# Shaping a minibinder against a Bacteroidota RNA polymerase

Our target is RNA polymerase from Bacteroidota, possibly a single domain of it: MTVFNEIYFEALFHKFYDQVYSLFLKKTGSEDTAKDLAQLTFIKLWEYRERFSFELPELLQLNRKAKQVFIDWLRKEAHLRKLAEEIKATSTTETITKLELTDTIKKGLERLPPTRKKVFSMAYVEGFSHKEIASKLGISVKTVDAHVMNALKDLRKYLAFLTILGFISK

We start from this minibinder: MSELERDLSEGETVFERLEALKAYVKRTFGRDFDEASDEAGEADGLPPPMAASVNEFLDFLSQ

This is the structural model for those sequences.
Amino acid sequence: MTVFNEIYFEALFHKFYDQVYSLFLKKTGSEDTAKDLAQLTFIKLWEYRERFSFELPELLQLNRKAKQVFIDWLRKEAHLRKLAEEIKATSTTETITKLELTDTIKKGLERLPPTRKKVFSMAYVEGFSHKEIASKLGISVKTVDAHVMNALKDLRKYLAFLTILGFISK
Amino acid sequence: MSELERDLSEGETVFERLEALKAYVKRTFGRDFDEASDEAGEADGLPPPMAASVNEFLDFLSQ
Repeated sequence: MTVFNEIYFEALFHKFYDQVYSLFLKKTGSEDTAKDLAQLTFIKLWEYRERFSFELPELLQLNRKAKQVFIDWLRKEAHLRKLAEEIKATSTTETITKLELTDTIKKGLERLPPTRKKVFSMAYVEGFSHKEIASKLGISVKTVDAHVMNALKDLRKYLAFLTILGFISK
Repeated sequence: MSELERDLSEGETVFERLEALKAYVKRTFGRDFDEASDEAGEADGLPPPMAASVNEFLDFLSQ
């Protein structure tokens, strides 16, 4: 009863999932994104359950987690959109939606060599500075810079190729 | 009314409004928002005055 166990979590999820989903749907306009963010909110609530208070309203604590999840998502999405703008500078199409271009960049990232993908994702998706990446991975800042630069070149080639073939244009 | 609310109103997209929030945090608190958010972690953690600005931003988006 006073323990945040799996039974309590499952009940909380069923009680509030739709409300959290609706919040994210209103803010993002995307059912898939809203589902992901709602699930992540509950995952974070579970991860930090030792800090959960049974004396505070459940929805208040859930809304605090949802706000953090949404801000983190906005920051990551903003990084991807800035990347898309850099890459789009060589593209002629205005018909590529922001969501479609973001998904295409994610697929392009999968084509990168593993280390280059990791470094680039840390820089542009996670938002770490090159110095932080160098420290976390135990490599030089020059090596991080090279990985990022080469990843940008690879992604520009990939997106330019797809744009020429019409795969991402509507 | 508020300085932040006025800055947020000038943005046309949520991402422009996010940039306005970051600029406001830098101007008002002398902090880089992304660094502060990363230091706070995912649990709890922005300093209360900065957290209030984030809540104002989120309330603005809900209008």

All the structures and binding effects here are predictions from computed interfaces, and none is measured.

## Helix 3 and the loop beyond it

Our first mutant is D34Y, in the binder's helix 3: a worse binder, by prediction. Asp34 rests against the target's Arg75, making a salt bridge and a backbone hydrogen bond. The mutant has no reliable pose, so we can only infer that losing the negative charge matters. We keep the start as our working design.

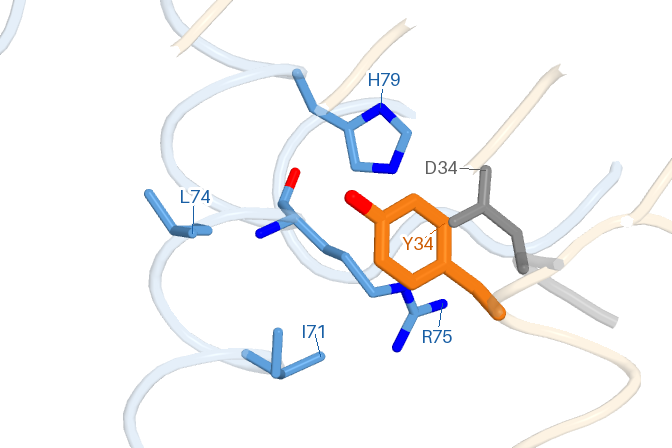
D34Y overlaid on the earlier pose near target Leu74, Arg75 and His79, with the old side chain gray, the new one orange and target residues blue. The close-ups each come from a single predicted structure, whose polar contacts are dashed; only those that persist from model to model count as bonds in the text.

Following E42R, in the binder's loop, we expect the target to be bound less well than by the working design. Glu42 only grazes the target's Tyr48, and the mutant's placement is uncertain, so the contacts don't explain the cost of this charge reversal.

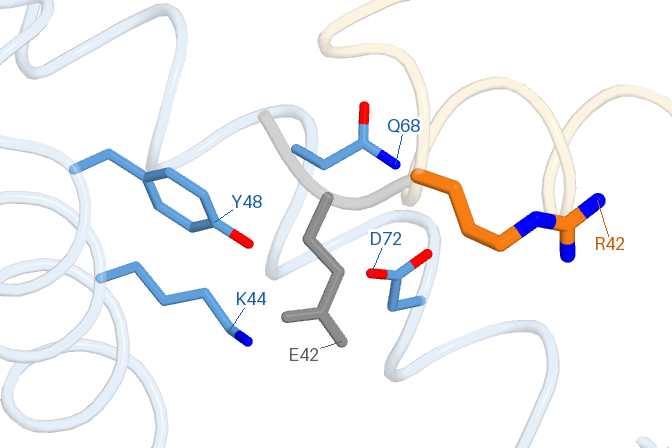
E42R overlaid on the earlier pose, near target Lys44, Tyr48, Gln68 and Asp72.

## Helices 2 and 4, and the loop

Now take V14W in helix 2 together with N55W in helix 4. In the modelled complex, this mutant binds less favorably than the working design. The binder's Val14 touches target Leu74, and its Asn55 hydrogen-bonds to target Lys67. Two tryptophans may be too bulky, but we have no dependable pose and can't separate their effects.

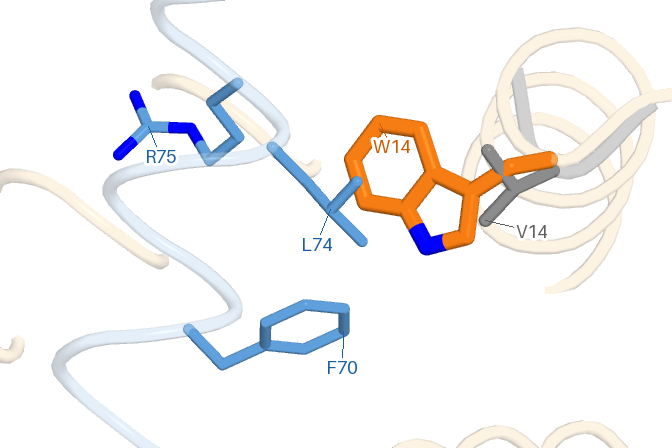
V14W overlaid on the earlier pose, near target Phe70, Leu74 and Arg75.

For the loop mutant D44W, the predicted strength of binding shrinks. Asp44 forms a salt bridge with the target's Arg51. No clear pose emerges with tryptophan, but a neutral ring cannot supply that charge pairing.

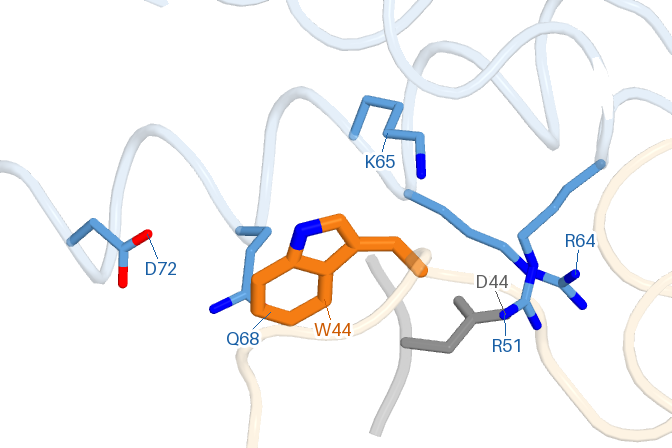
D44W overlaid on the earlier pose, near target Arg51, Arg64 and Gln68.

Next is F15D, in helix 2, and the prediction is a weaker binder. Phe15 lies across the target's Glu77, Ala78 and Arg81. Remember that long charged side chains also offer carbon surface for a ring to cover. Aspartate probably gives up that packing and may repel Glu77, though its pose is unresolved.

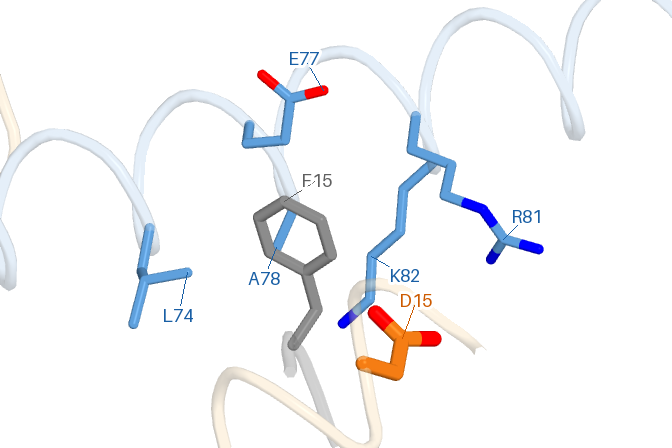
F15D with target Leu74, Glu77, Ala78, Arg81 and Lys82.

What about isoleucine there? Following F15I, the target is predicted to be bound less well than by the working design. Again we lack a trustworthy pose. Being nonpolar is apparently not enough, and a shorter, beta-branched side chain may fail to span the patch that phenylalanine covers.

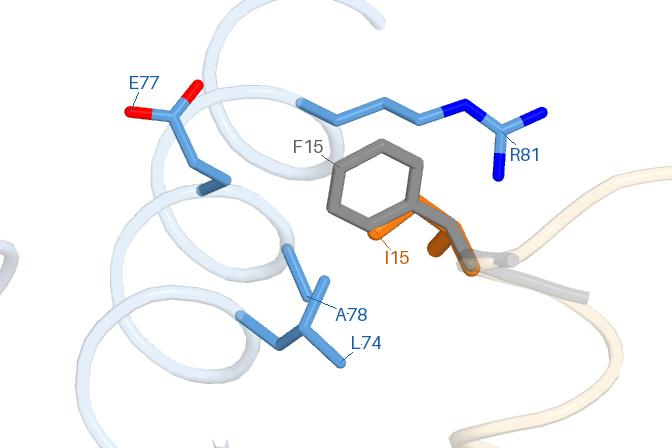
F15I with target Leu74, Glu77, Ala78 and Arg81.

Back in the loop, the D44R mutant binds less favorably in the modelled complex than the working design does. We can't place it with confidence, but it turns the acidic partner of the target's Arg51 into a like charge, plausibly trading attraction for repulsion.

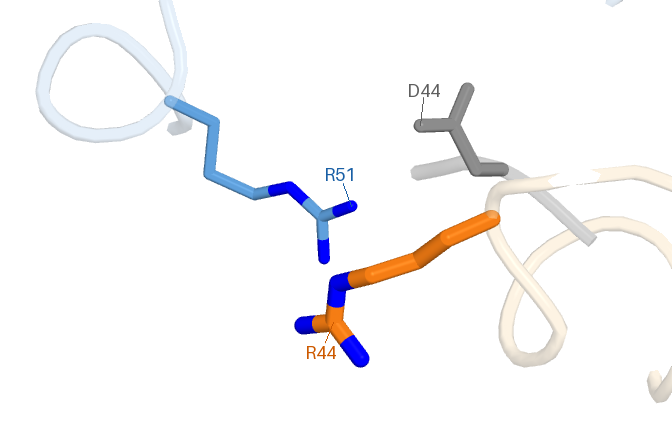
D44R overlaid on the earlier pose, near target Arg51.

For the mutant combining A43D in the loop with L58W in helix 4, the predicted strength of binding grows. Ala43 only brushes the target's Arg51 and Lys65, whereas Asp43 settles against Arg51 in a salt bridge. Leu58 touches the target's Lys67, Phe70 and Ile71. The broader Trp58 gives up Ile71 but reaches target Leu23, Lys27 and Ala66, with a backbone hydrogen bond to Lys27. The binder's Val54 also picks up Lys67. Either change could be responsible, and we carry both forward.

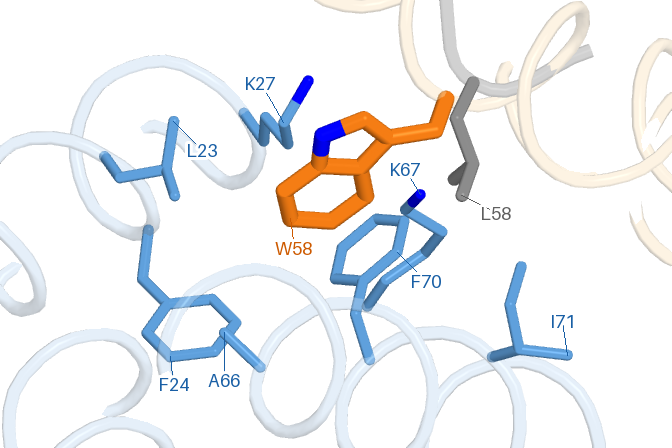
L58W with target Leu23, Lys27, Ala66, Lys67 and Phe70.

Near the end of helix 4 we have S62D: by prediction, a far worse binder. Ser62 hydrogen-bonds to the target's Lys27. You might think an acid would suit a lysine, yet no convincing pose results. Perhaps this spot needs a small, neutral hydroxyl; the contacts alone don't tell us.

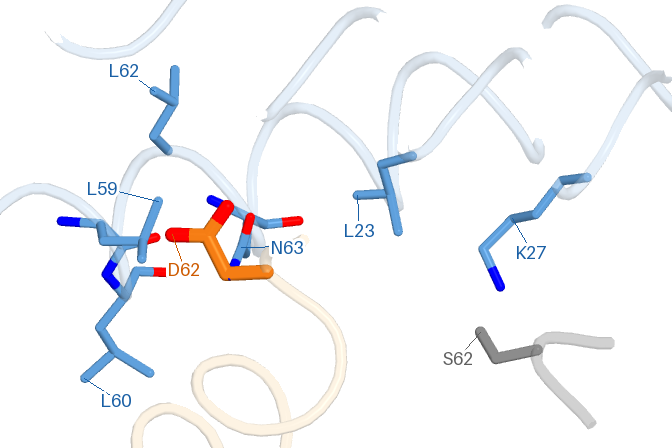
S62D overlaid on the earlier pose, near target Leu23, Lys27 and Asn63.

Following D43P, in the loop, we expect the target to be bound better than by the working design. The salt bridge to target Arg51 goes, and Pro43 instead nestles against the target's Lys67, Gln68 and Ile71. Its neighbors change partners too. The binder's Glu42 leaves target Lys44 and Tyr48 for Gln68, and its Asp44 gains a salt bridge to target Lys67, which its Val54 no longer touches. Proline restricts the backbone and offers a nonpolar ring, so it may shape the loop to fit this target helix. Pro43 joins the working design.

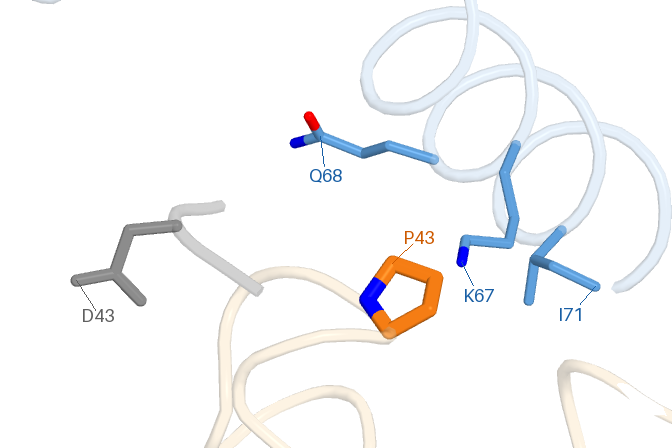
D43P, with the old binder overlaid on the new pose, near target Lys67, Gln68 and Ile71.

## Helix 2 around the target's Leu74

In the modelled complex, the L18W mutant binds about as favorably as the working design. Leu18 touches the target's Leu74, and tryptophan adds Ile71 and Arg75. The binder's Phe15 and Asp44 also gain contacts, but its Asp34, Glu42 and Pro43 each lose some packing. These shifts may cancel out, and we stay with leucine.

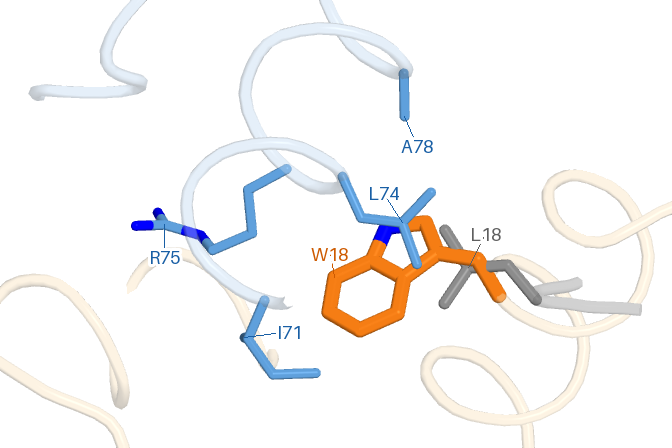
L18W with target Ile71, Leu74, Arg75 and Ala78.

For the F15N mutant, the predicted strength of binding shrinks sharply. Phe15 by now covers the target's Leu74 as well as Glu77, Ala78 and Arg81. Asparagine yields no reliable pose, and is presumably too short and polar to stand in for the ring.

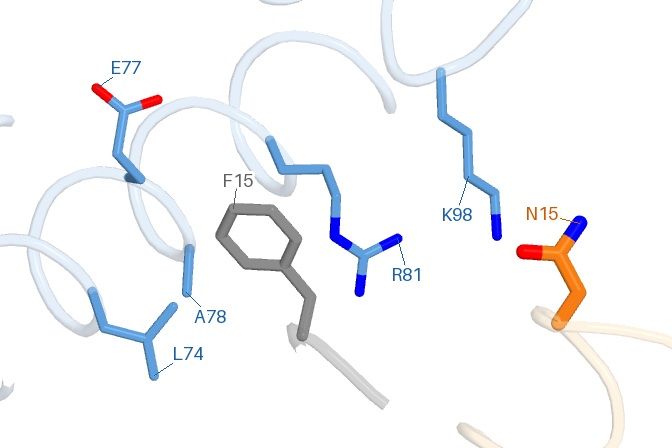
F15N overlaid on the earlier pose, near target Leu74, Glu77, Ala78 and Arg81.

Then comes L18F: by prediction, a far better binder. Phe18 keeps leucine's contact with target Leu74 and extends to Arg75 and Ala78. The binder's Phe15 trades target Ala78 for Trp73, its Asp34 gains a hydrogen bond to target His79, and its Phe57 reaches target Phe70. A single ring may fill this space without unsettling its neighbors as tryptophan seems to. We carry Phe18 forward.

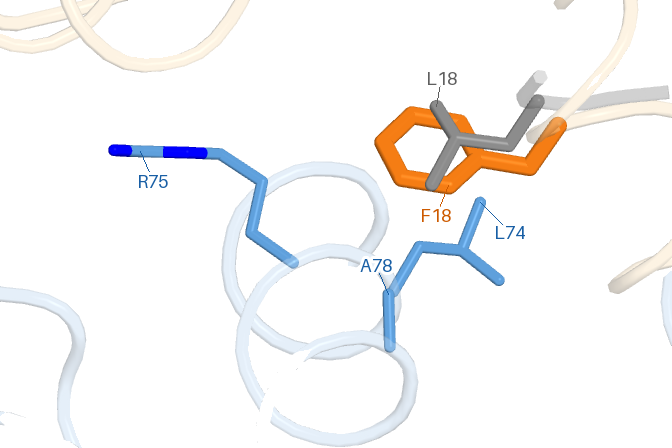
L18F with target Leu74, Arg75 and Ala78.

## Along the target helix from Arg64 to Arg81

Following F33Y in helix 3 and F57L in helix 4, the target is predicted to be bound far less well than by the working design. Phe33 touches the target's Ile71 and Arg75, and tyrosine keeps only Arg75. Phe57 covers the target's Phe70, Ile71 and Leu74, while leucine scarcely reaches Leu74. The binder's Ser37 gains a hydrogen bond, but its Lys22 now sits near a like charge, target Lys82. Lost nonpolar packing is a likely cause, though we can't assign it to either change alone.

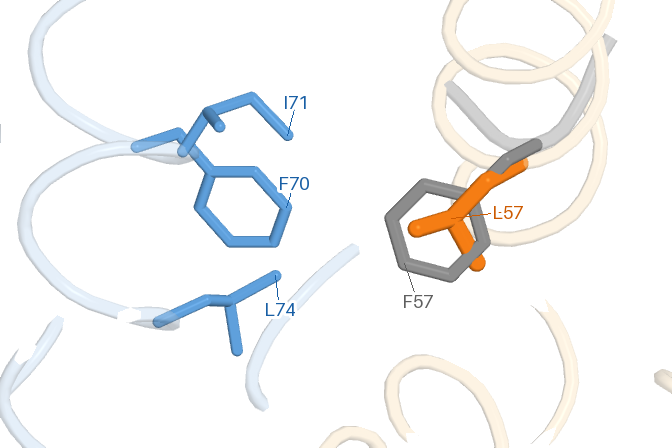
F57L with target Phe70, Ile71 and Leu74.

In the modelled complex, the loop mutant D44N binds less favorably than the working design. Asp44 at this stage pairs with the target's Arg64 and Lys67. Asparagine instead lies against target Gln68, Ile71 and Asp72 and hydrogen-bonds to the Gln68 backbone, while the binder's Pro43 loses Lys67 and Ile71. Taken with the tryptophan and arginine mutants, this suggests that the negative charge is what counts.

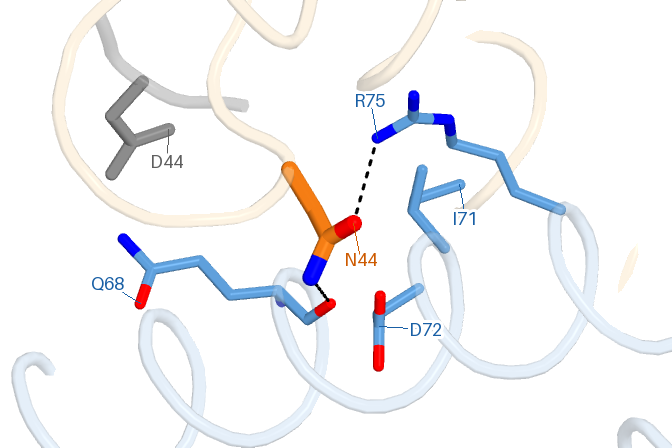
D44N, with the old binder overlaid on the new pose, near target Gln68, Ile71 and Asp72.

For the F15M mutant, in helix 2, the predicted strength of binding holds about steady. Methionine keeps the target's Glu77 and Arg81 and adds Ala78, but lets go of Trp73 and Leu74. The binder's Val14 loses Leu74 too. A long, flexible, nonpolar chain can apparently substitute for the ring, at least with Phe18 alongside. The working design keeps Phe15.

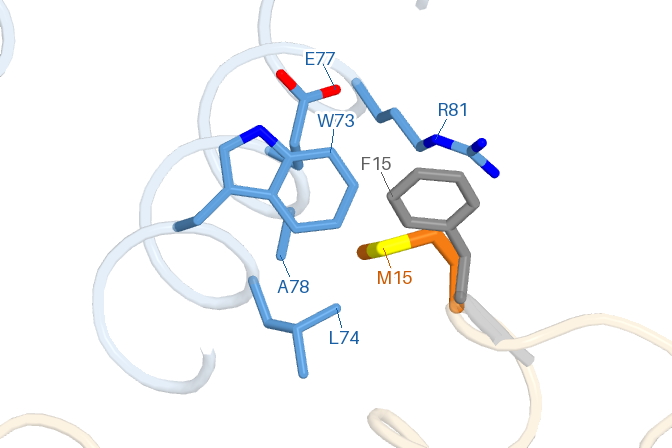
F15M with target Trp73, Leu74, Glu77, Ala78 and Arg81.

In helix 3 we have F33V, and the prediction is a far weaker binder. Phe33 leans on the target's Ile71 and Arg75, and with valine we get no dependable pose. Valine is probably too short to reach them, and its branching is less suited to a helix. We keep phenylalanine.

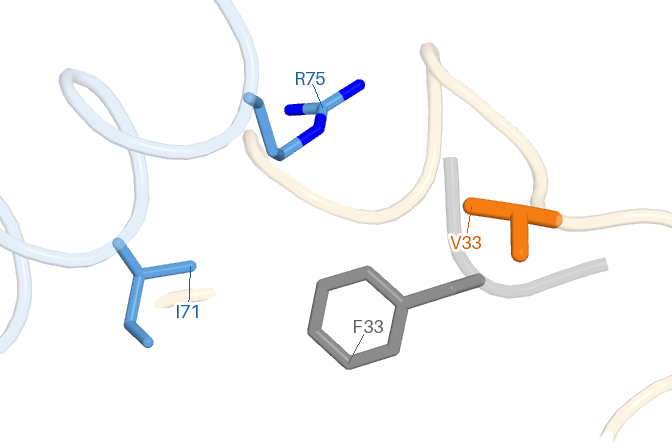
F33V overlaid on the earlier pose, near target Ile71 and Arg75.

## The whole interface

Our best design overall differs from the start by L18F, A43P and L58W. It has a confidently modelled interface and is predicted to bind far better.

Here is its sequence: MSELERDLSEGETVFERFEALKAYVKRTFGRDFDEASDEAGEPDGLPPPMAASVNEFWDFLSQ

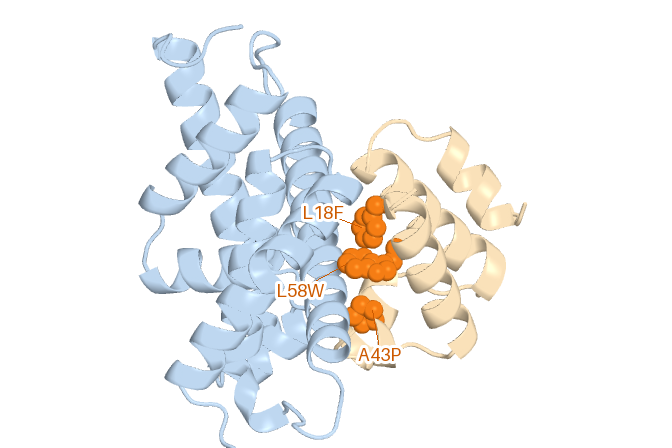
The final complex, with the target pale blue, the binder pale orange and the side chains that differ from the start as orange spheres.

So what does this target want? The predictions favor large nonpolar side chains along its helix from Phe70 to Arg81, supplied by phenylalanines at binder positions 15, 18, 33 and 57. Position 15 also accepts methionine, while 18 prefers phenylalanine to both leucine and tryptophan. Tryptophan at 58 extends the surface toward target Leu23 and Lys27, though we see its benefit only in a paired change.

Around that core, the predictions favor proline at binder position 43, aspartate at 44 facing target Arg64 and Lys67, and aspartate at 34 facing target Arg75, which the binder's Asp38 also pairs with. They argue against removing the charge at 34 or 44, reversing it at 42, replacing Ser62 with aspartate, putting tryptophans at both 14 and 55, and placing short side chains at 15 or 33.